Mutational analysis of an antibody Fv modelled against a Chlamydiota receiver domain

The target was the cyclic-phosphate processing Receiver domain-containing protein from a Chlamydiota bacterium.

Target (residues unprefixed): MRVLFLDDSTERIERAYEHFDNDDLVVAVSAPSAINELSKGAFDLVMLDHDLGGETWVESDREDCGMEVVRWIVRNLPKIGRVVVHSWNTVAAPVMVEELMKAGYDARYEFFNG

Starting Fv (heavy chain H: and light chain L:, each numbered sequentially): VH: QVQLQESGPGLVKPSETLSLTCTVSGGSISIAYDLWGWIRQPPGKGLEWIGSIFATGVTNYNPSLKSRVTISVDTSKNQFSLKMNSMTAADTAVYYCARILTGAEQVELLLKQGDTDYWGQGTLVTVSS VL: QSALTQPPSVSGAPGQRVAISCTGSSANIGSRHSVHWYQQLPRTAPKLLIYGNDKRPSGVPDRFSGSQSGTSASLVITGLQPEDEADYFCQSLDDFDYAVVFGTGTKVTVL

Computed backbone of the complex, before any changes:
């Protein structure tokens, strides 16, 4: 699979490399970086965190959060197999999933445990 | 206002399965940002998180207990449940169902709704032959 | 880490100040996850006392205050009163396993 993994946690990124060791894994640590990768080509799986920039419970209207990636996806409709939102932000994550589903994506909220 | 109540047996024999149910009243279990959970407290000891579930059925478990724990939800009954296999005397504890608090924003949404009670009363489960 | 570290007990006379530490790691409090505090009176369920590190829900006296710095949090009780005699637990979230973590608990004794 070709996988995009958006997260700024070193520990979760290390787990992603272990879990997807037989896949084409692309790691992004910021919303702009993830958007840049999505603009370059298709992904079978996109995994999104919401809270980026070393902060927790960030406002969803910020340019460096997972919701900004969702807004870009809904606007540009890139080719994605499925989306998994993996975030401790239990308020923002359901909204991200809802917006992606409205746009026609296969999306779900699921914790990434490796 | 939402309230939680545990129900189930207070006595379990060693090696048997514990089965508990939490009934949610005064509101819906199906609120998207609500995380429902089970927490236990051995007599005179601290609180241990067992696991959590969203109304969608998505679960997360304490890694030390994961191999023998199953949490499920029945939205039609406004209930969620705990099953724990292979019980031993070390599992004797008060078992609580609860709304798991995540971040300050989630708590503020709960408080704005008038929800101030996040734990059930607890039920003592004794594992004894 | 399966638990946040708290002192087993603290004590004070009425009117005094007591502080309860809650020590975690870079995977929980150090990842800036909120710290919540619960008061547990004997034979009762825990009750929310402080949320989001330093916020008091309505009905909690202002003699209770919380703070967070680095990988630790603190609960401070000023003007200690006999009814404050209880167990106190901190709680946070852990990035390592997406776990919910509780503190080991502190018994506050009023002398």
């Amino acid at each position: 699979m070709r996988v995009l993994f958006l997260d700024d946690s070193t520990e979760r990124i290390e787990r992603a490399y272990e879990h997807f060791d037989n896949d084409d894994l692309v790691v992004a640590v910021s919303a702009p970086s993830a958007i840049n990768e999505l603009s370059k080509g298709a992904f079978d799986l996109v995994m999104l965190d919401h809270d980026l920039g070393g902060e927790t419970w960030v406002e969803s209207d910020r340019e460096d959060c997972g919701m900004e990636v969702v807004r870009w996806i809904v606007r540009n409709l890139p080719k994605i197999g499925r989306v998994v939102v993996h975030s401790w932000n239990t308020v923002a994550a359901p909204v991200m999933v809802e917006e992606l589903m409205k746009a026609g994506y296969d999306a779900r909220y699921e914790f990434f445990n490796g | 206002q939402v309230q939680l109540q545990e129900s189930g047996p207070g006595l379990v024999k060693p090696s048997e399965t514990l089965s508990l149910t939490c009934t949610v009243s005064g509101g819906s279990i199906s609120i998207a940002y609500d995380l429902w959970g089970w927490i236990r407290q051995p007599p005179g000891k601290g609180l241990e998180w067992i696991g959590s579930i969203f109304a969608t059925g998505v679960t997360n478990y304490n890694p030390s207990l994961k191999s023998r724990v199953t949490i499920s939800v029945d939205t039609s009954k406004n209930q969620f449940s705990l099953k724990m296999n292979s019980m031993t005397a070390a599992d004797t504890a008060v078992y609580y169902c609860a709304r798991i608090l995540t971040g300050a924003e989630q708590v503020e949404l709960l408080l704005k709704q008038g929800d101030t009670d996040y734990w059930g009363q607890g039920t003592l489960v004794t594992v004894s032959s | 880490q399966s638990a946040l570290t708290q002192p087993p007990s603290v004590s004070g006379a009425p009117g005094q100040r007591v502080a309860i530490s809650c020590t975690g790691s870079s995977a929980n409090i150090g990842s800036r996850h909120s710290v919540h505090w619960y008061q547990q009176l004997p034979r009762t369920a825990p009750k929310l006392l402080i949320y989001g590190n330093d916020k008091r829900p309505s009905g909690v006296p202002d003699r209770f205050s919380g703070s967070q710095s680095g990988t630790s949090a603190s609960l401070v009780i000023t003007g200690l009163q006999p009814e404050d005699e209880a167990d106190y637990f901190c709680q946070s979230l852990d990035d390592f396993d997406y776990a919910v973590v509780f503190g080991t608990g502190t018994k506050v004794t009023v002398l």

All structures and effects on binding were computed rather than measured, each verdict reflecting how a structure prediction model rated the interface.

The first variant introduced H:p.Asn60Glu and L:p.Asp94Gly into the starting Fv, the initial template. H:Asn60 had contacted target Phe111 and hydrogen-bonded to Asn113, while the L:Asp94 backbone bonded to Trp88. Predicted affinity fell sharply. No reliable pose emerged, leaving the cause unresolved.

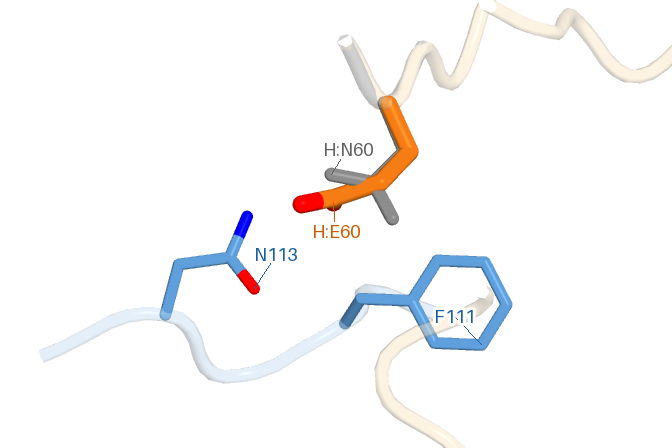
H:p.Asn60Glu near target Phe111 and Asn113, overlaid on the earlier pose, with the old side chain gray, the new one orange and target residues blue. The close-ups each come from a single predicted structure, whose polar contacts are dashed; the text goes by what most predictions agree on, which may be fewer bonds.

Next came H:p.Tyr33Phe with L:p.Tyr98Lys. H:Tyr33, in CDR-H1, had rested on Val91. L:Tyr98, in CDR-L3, had hydrogen-bonded to His86 and lain against Arg12, Trp88, Phe111 and Phe112. The variant was much less likely to bind, by the model. Its placement was uncertain, but lysine may have been repelled by Arg12.

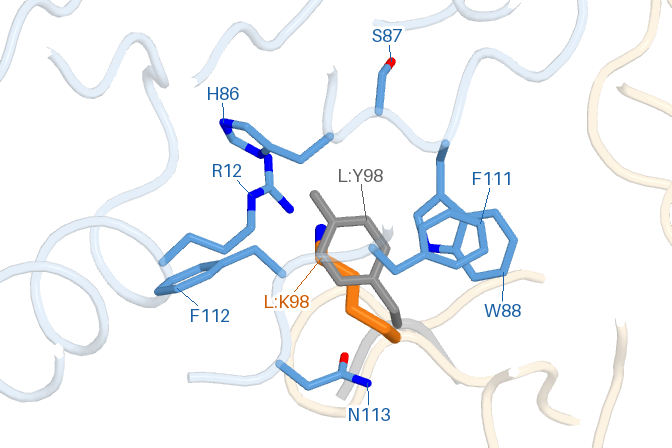
L:p.Tyr98Lys overlaid on the earlier pose, near target Arg12, His86, Trp88 and Phe111.

The third variant combined H:p.Thr102Arg, H:p.Gly103Ser, L:p.Ser31Arg and L:p.Tyr98Phe. H:Thr102 had contacted Trp57 and Trp88 and hydrogen-bonded to Thr90, H:Gly103 had grazed Trp57, L:Ser31 had grazed Thr56, and L:Tyr98 had bonded to His86. It ranked far worse and could not be placed reliably. Crowding by H:Arg102 or the missing polar group at L:98 may have contributed.

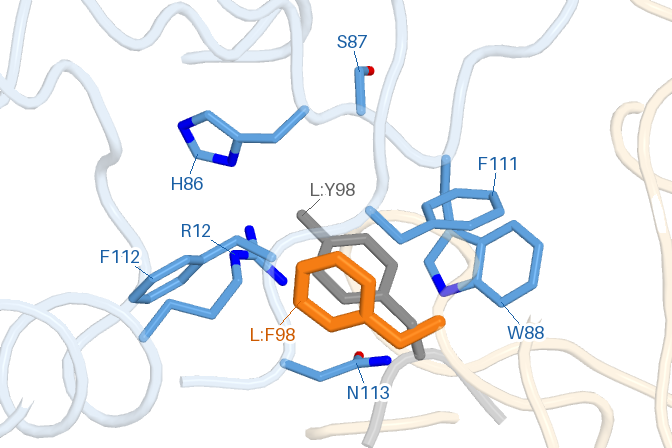
L:p.Tyr98Phe overlaid on the earlier pose, near target Arg12, His86, Trp88 and Phe111.

L:p.Asp97Glu lengthened a side chain that had formed a salt bridge with Arg15. Computed binding was essentially unchanged, and the template was kept. Glutamate only brushed Arg15 and Asn113, and both H:Thr102 and L:Asp94 lost their interactions with Trp88. The salt bridge thus seemed dispensable.

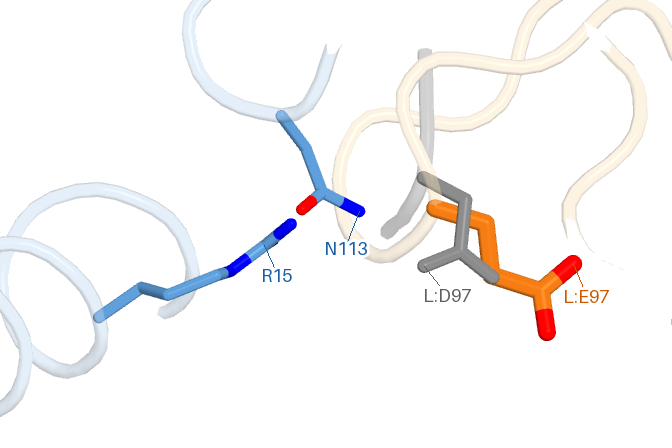
L:p.Asp97Glu with target Arg15 and Asn113.

H:p.Tyr33Phe alone removed the hydroxyl from the ring lying on Val91. This was computed to be unfavorable. With no dependable pose, the contacts offered no explanation, although a fully nonpolar ring may have suited this site poorly.

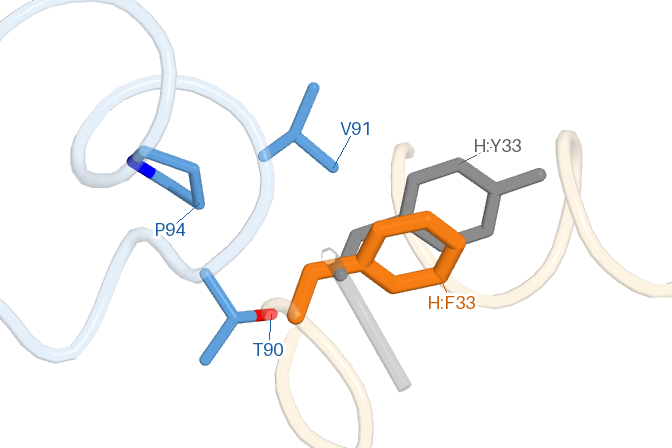
H:p.Tyr33Phe with target Thr90, Val91 and Pro94.

L:p.Asp97Glu, at the Arg15 salt bridge, was then combined with H:p.Thr56Ser, H:p.Thr116Lys and H:p.Asp117Asn, at positions without persistent target contact. The variant ranked about level and was not adopted. The substituted heavy-chain residues stayed off the target, and L:Glu97 again only skimmed Arg15 and Asn113. Small shifts elsewhere, including H:Val58 reaching Phe111, apparently mattered little.

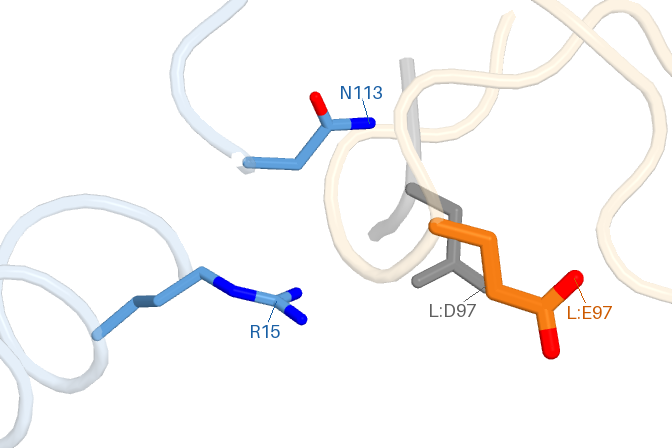
L:p.Asp97Glu with target Arg15 and Asn113.

The seventh variant paired H:p.Leu35Phe with L:p.Tyr98Asp. H:Leu35 had touched Trp88, and L:Tyr98 had sat among Arg12, His86, Trp88, Phe111 and Phe112. Predicted affinity rose, and this became the template. H:Phe35 reached both Trp88 and Phe111, while L:Asp98 hydrogen-bonded to Trp88 and the backbone of Phe112 and Asn113. The H:Asn60 bond to Asn113 and the L:Asp97 salt bridge were lost. A short carboxylate plausibly suited the hydrogen-bond donors near Arg12, though neither mutation had been isolated.

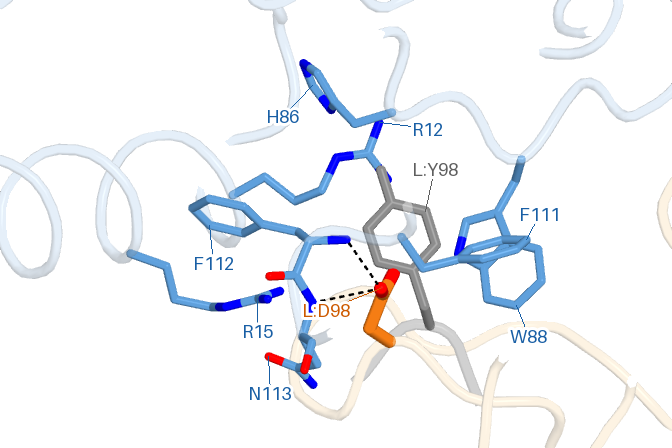
L:p.Tyr98Asp with target Arg12, His86, Trp88 and Phe111 to Asn113.

H:p.Thr102Val exchanged a hydroxyl for a methyl in the CDR-H3 residue that touched Trp57 and Trp88 and bonded to Thr90. Computed binding hardly moved, and threonine was retained. Valine still met Trp88 and Thr90, suggesting that shape mattered more than the hydrogen bond. Elsewhere, L:Arg32 gained a salt bridge to Asp8 as L:Asp95 lost its bridge to Arg12.

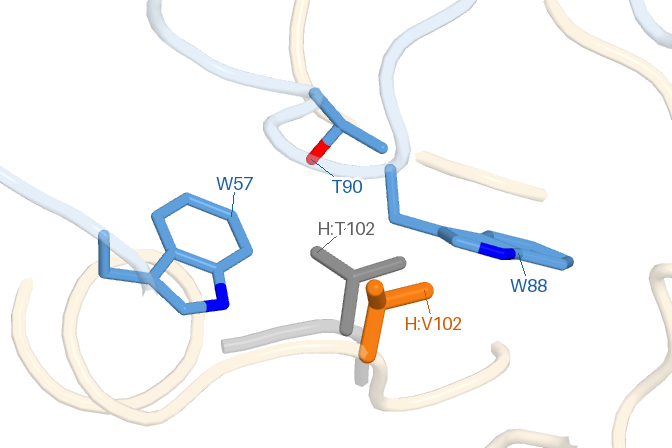
H:p.Thr102Val with target Trp57, Trp88 and Thr90.

H:p.Tyr33Asn, L:p.Ser34Gly, L:p.Asp94Gly and L:p.Asp95His were applied together. H:Tyr33 had contacted Val91, while L:Ser34 and L:Asp94 had lightly touched Trp57 and Trp88, respectively. L:Asp95 had paired with Arg12, bonded to Ser9 and Arg15, and contacted Glu11. Computed binding went down steeply, and no pose was well defined. Losing the carboxylate was one possible cause, as was added loop flexibility from glycine.

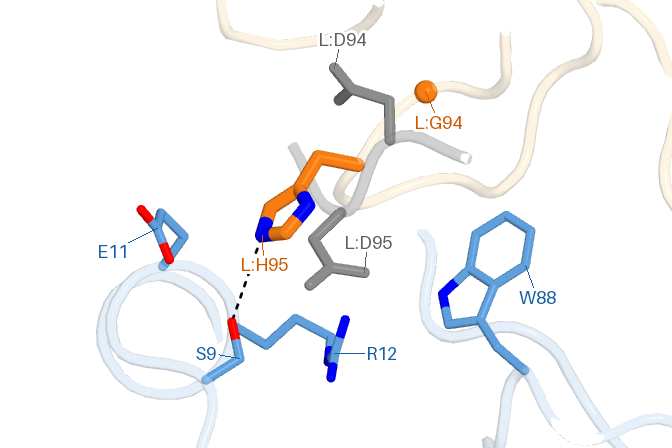
L:p.Asp95His and L:p.Asp94Gly with target Ser9, Glu11, Arg12 and Trp88.

The tenth variant carried H:p.Thr102Met, at the contact with Trp57, Trp88 and Thr90, and L:p.Asp95Ser, at the bridge to Arg12. The pair was computed to be strongly unfavorable. The pose was again uncertain. Methionine may have been too long, or serine unable to replace aspartate's polar network.

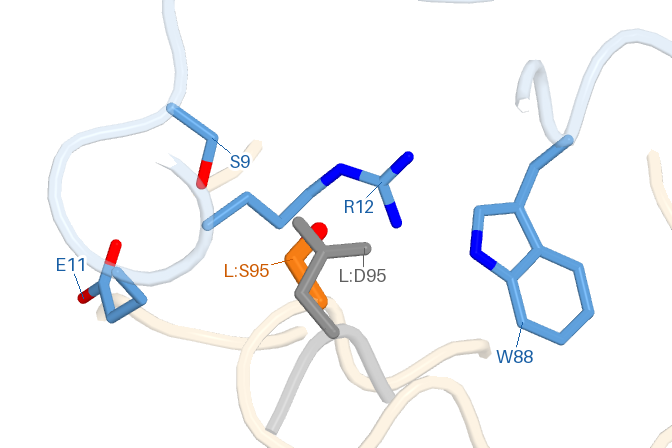
L:p.Asp95Ser with target Ser9, Glu11, Arg12 and Trp88.

H:p.Phe54Tyr, H:p.Thr102Ser, L:p.Ser31Ala and L:p.Leu93Phe followed. H:Phe54, in CDR-H2, had lain against Thr90, Tyr109 and Phe111. H:Thr102 and L:Leu93 had both contacted Trp88, and L:Ser31 had skimmed Thr56. By the model, this variant was far less likely to bind. It lacked a credible pose, so crowding from the larger residues at H:54 and L:93 remained conjecture.

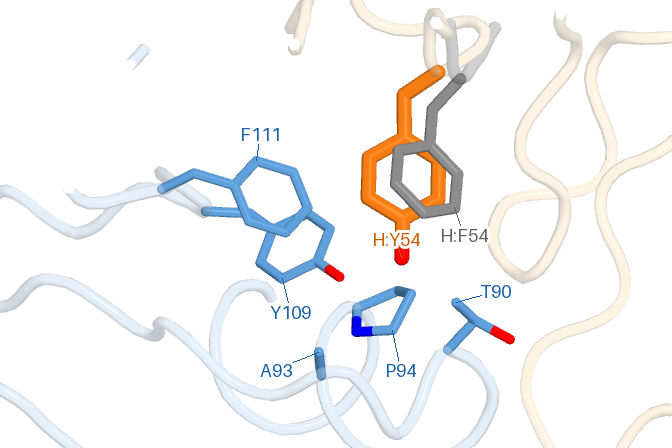
H:p.Phe54Tyr with target Thr90, Pro94, Tyr109 and Phe111.

H:p.Phe35Asn put a small amide in place of the ring touching Trp88 and Phe111. The variant ranked better and became the template. Asparagine made no lasting target contact, and L:Asp98 lost its bond to Trp88. However, H:Tyr61 formed a backbone-to-backbone hydrogen bond with Asn113, which framework residues H:Pro63 and H:Lys66 also contacted. Removing bulk may have let the heavy chain settle against the target's C-terminal tail.

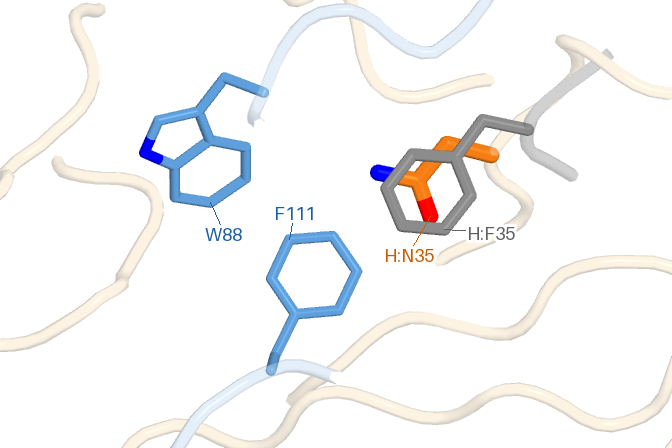
H:p.Phe35Asn with target Trp88 and Phe111.

The next variant comprised H:p.Tyr33Gly, H:p.Asn35Phe, H:p.Phe54Leu and L:p.Ser26Arg. H:Tyr33 had touched Val91 and bonded through its backbone to Thr90, and H:Asn35 had stood clear of the target. H:Phe54 had contacted Thr90, Tyr109 and Phe111, and L:Ser26 had bonded to Glu11. Predicted affinity rose markedly, and all four mutations entered the template. H:Gly33 kept the backbone bond, H:Leu54 kept Thr90 and Tyr109, and H:Phe35 now met Thr90 and Phe111. L:Arg26 only grazed Glu11, while L:Arg32 gained Glu55 and Thr56 and L:Asp95 bonded to Trp88. Smaller neighbors may have made room for the H:35 ring, which would explain why removing it had helped earlier, but no mutation could be credited alone.

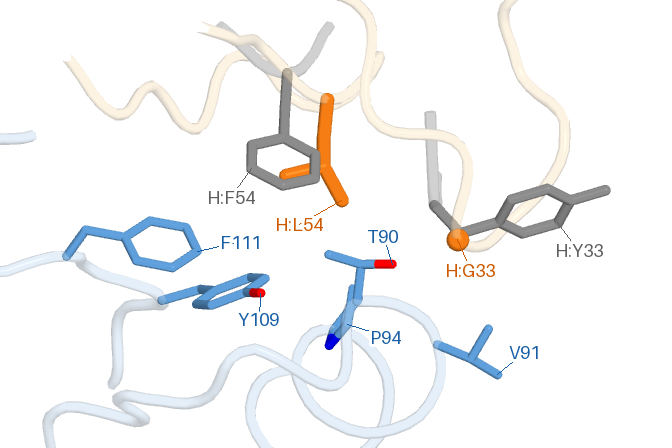
H:p.Phe54Leu and H:p.Tyr33Gly with target Thr90, Val91, Pro94, Tyr109 and Phe111.

H:p.Phe35Tyr and H:p.Val58Ile enlarged residues that had contacted Phe111, along with Thr90 and Tyr109, respectively. Computed binding went down, and the template stood. H:Tyr35 kept Phe111 but traded Thr90 for Trp88, whereas H:Ile58 kept the same partners as valine. This patch may have had little room for extra atoms.

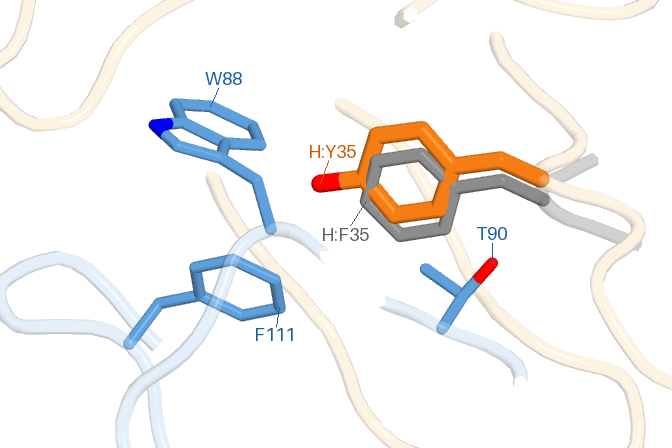
H:p.Phe35Tyr with target Trp88, Thr90 and Phe111.

L:p.Arg32Thr was combined with L:p.Ala99Asn. L:Arg32, in CDR-L1, had formed a salt bridge with Asp8 and lain along Gly54, Glu55 and Thr56, while L:Ala99 had marginal contact with Trp88. The variant ranked worse and was set aside. Threonine reached only Gly54, asparagine remained marginal, and H:Leu54 lost Thr90. Removing a long, positive side chain from this acidic region was the likelier cause.

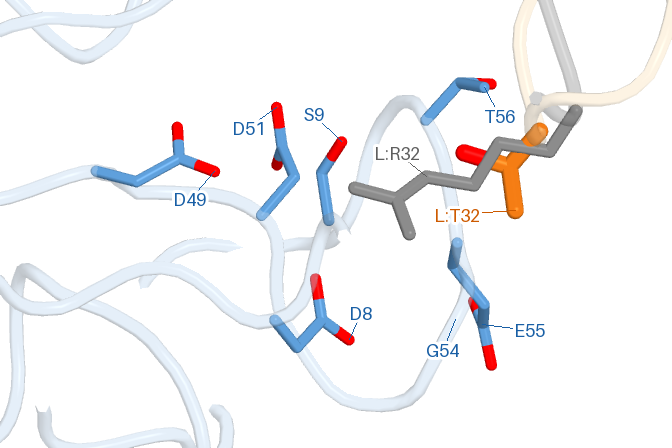
L:p.Arg32Thr with target Asp8, Asp49, Asp51, Gly54, Glu55 and Thr56.

The best design was the thirteenth variant, which ranked far above the starting Fv and had a confidently predicted interface. Its net mutations were H:p.Tyr33Gly, H:p.Leu35Phe, H:p.Phe54Leu, L:p.Ser26Arg and L:p.Tyr98Asp.

Final Fv: VH: QVQLQESGPGLVKPSETLSLTCTVSGGSISIAGDFWGWIRQPPGKGLEWIGSILATGVTNYNPSLKSRVTISVDTSKNQFSLKMNSMTAADTAVYYCARILTGAEQVELLLKQGDTDYWGQGTLVTVSS VL: QSALTQPPSVSGAPGQRVAISCTGSRANIGSRHSVHWYQQLPRTAPKLLIYGNDKRPSGVPDRFSGSQSGTSASLVITGLQPEDEADYFCQSLDDFDDAVVFGTGTKVTVL

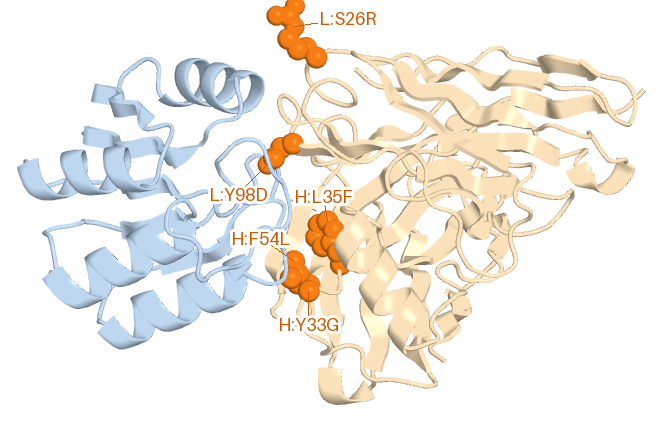
The final complex, with the target pale blue, the binder pale orange and side chains differing from the start as orange spheres.

Overall, the predictions favored closely fitted nonpolar residues over target Thr90, Tyr109 and Phe111: phenylalanine at H:35 alongside glycine at H:33, leucine at H:54 and valine at H:58. L:His33, L:Leu93 and L:Val100 covered Trp88, L:Phe96 lay along the Glu11 to Glu18 helix, and H:Tyr61, H:Pro63 and H:Lys66 held the tail at Asn113. The model also favored complementary charges, with short carboxylates at L:95 and L:98 facing Arg12 and arginine at L:32 facing Asp8. Valine at H:102 and glutamate at L:97 were tolerated in earlier templates.

The predictions argued against phenylalanine at H:33 and, on evidence from combined mutations only, against lysine or phenylalanine at L:98, removing the charge at L:95 or L:32, long side chains at H:102, and extra bulk around Phe111.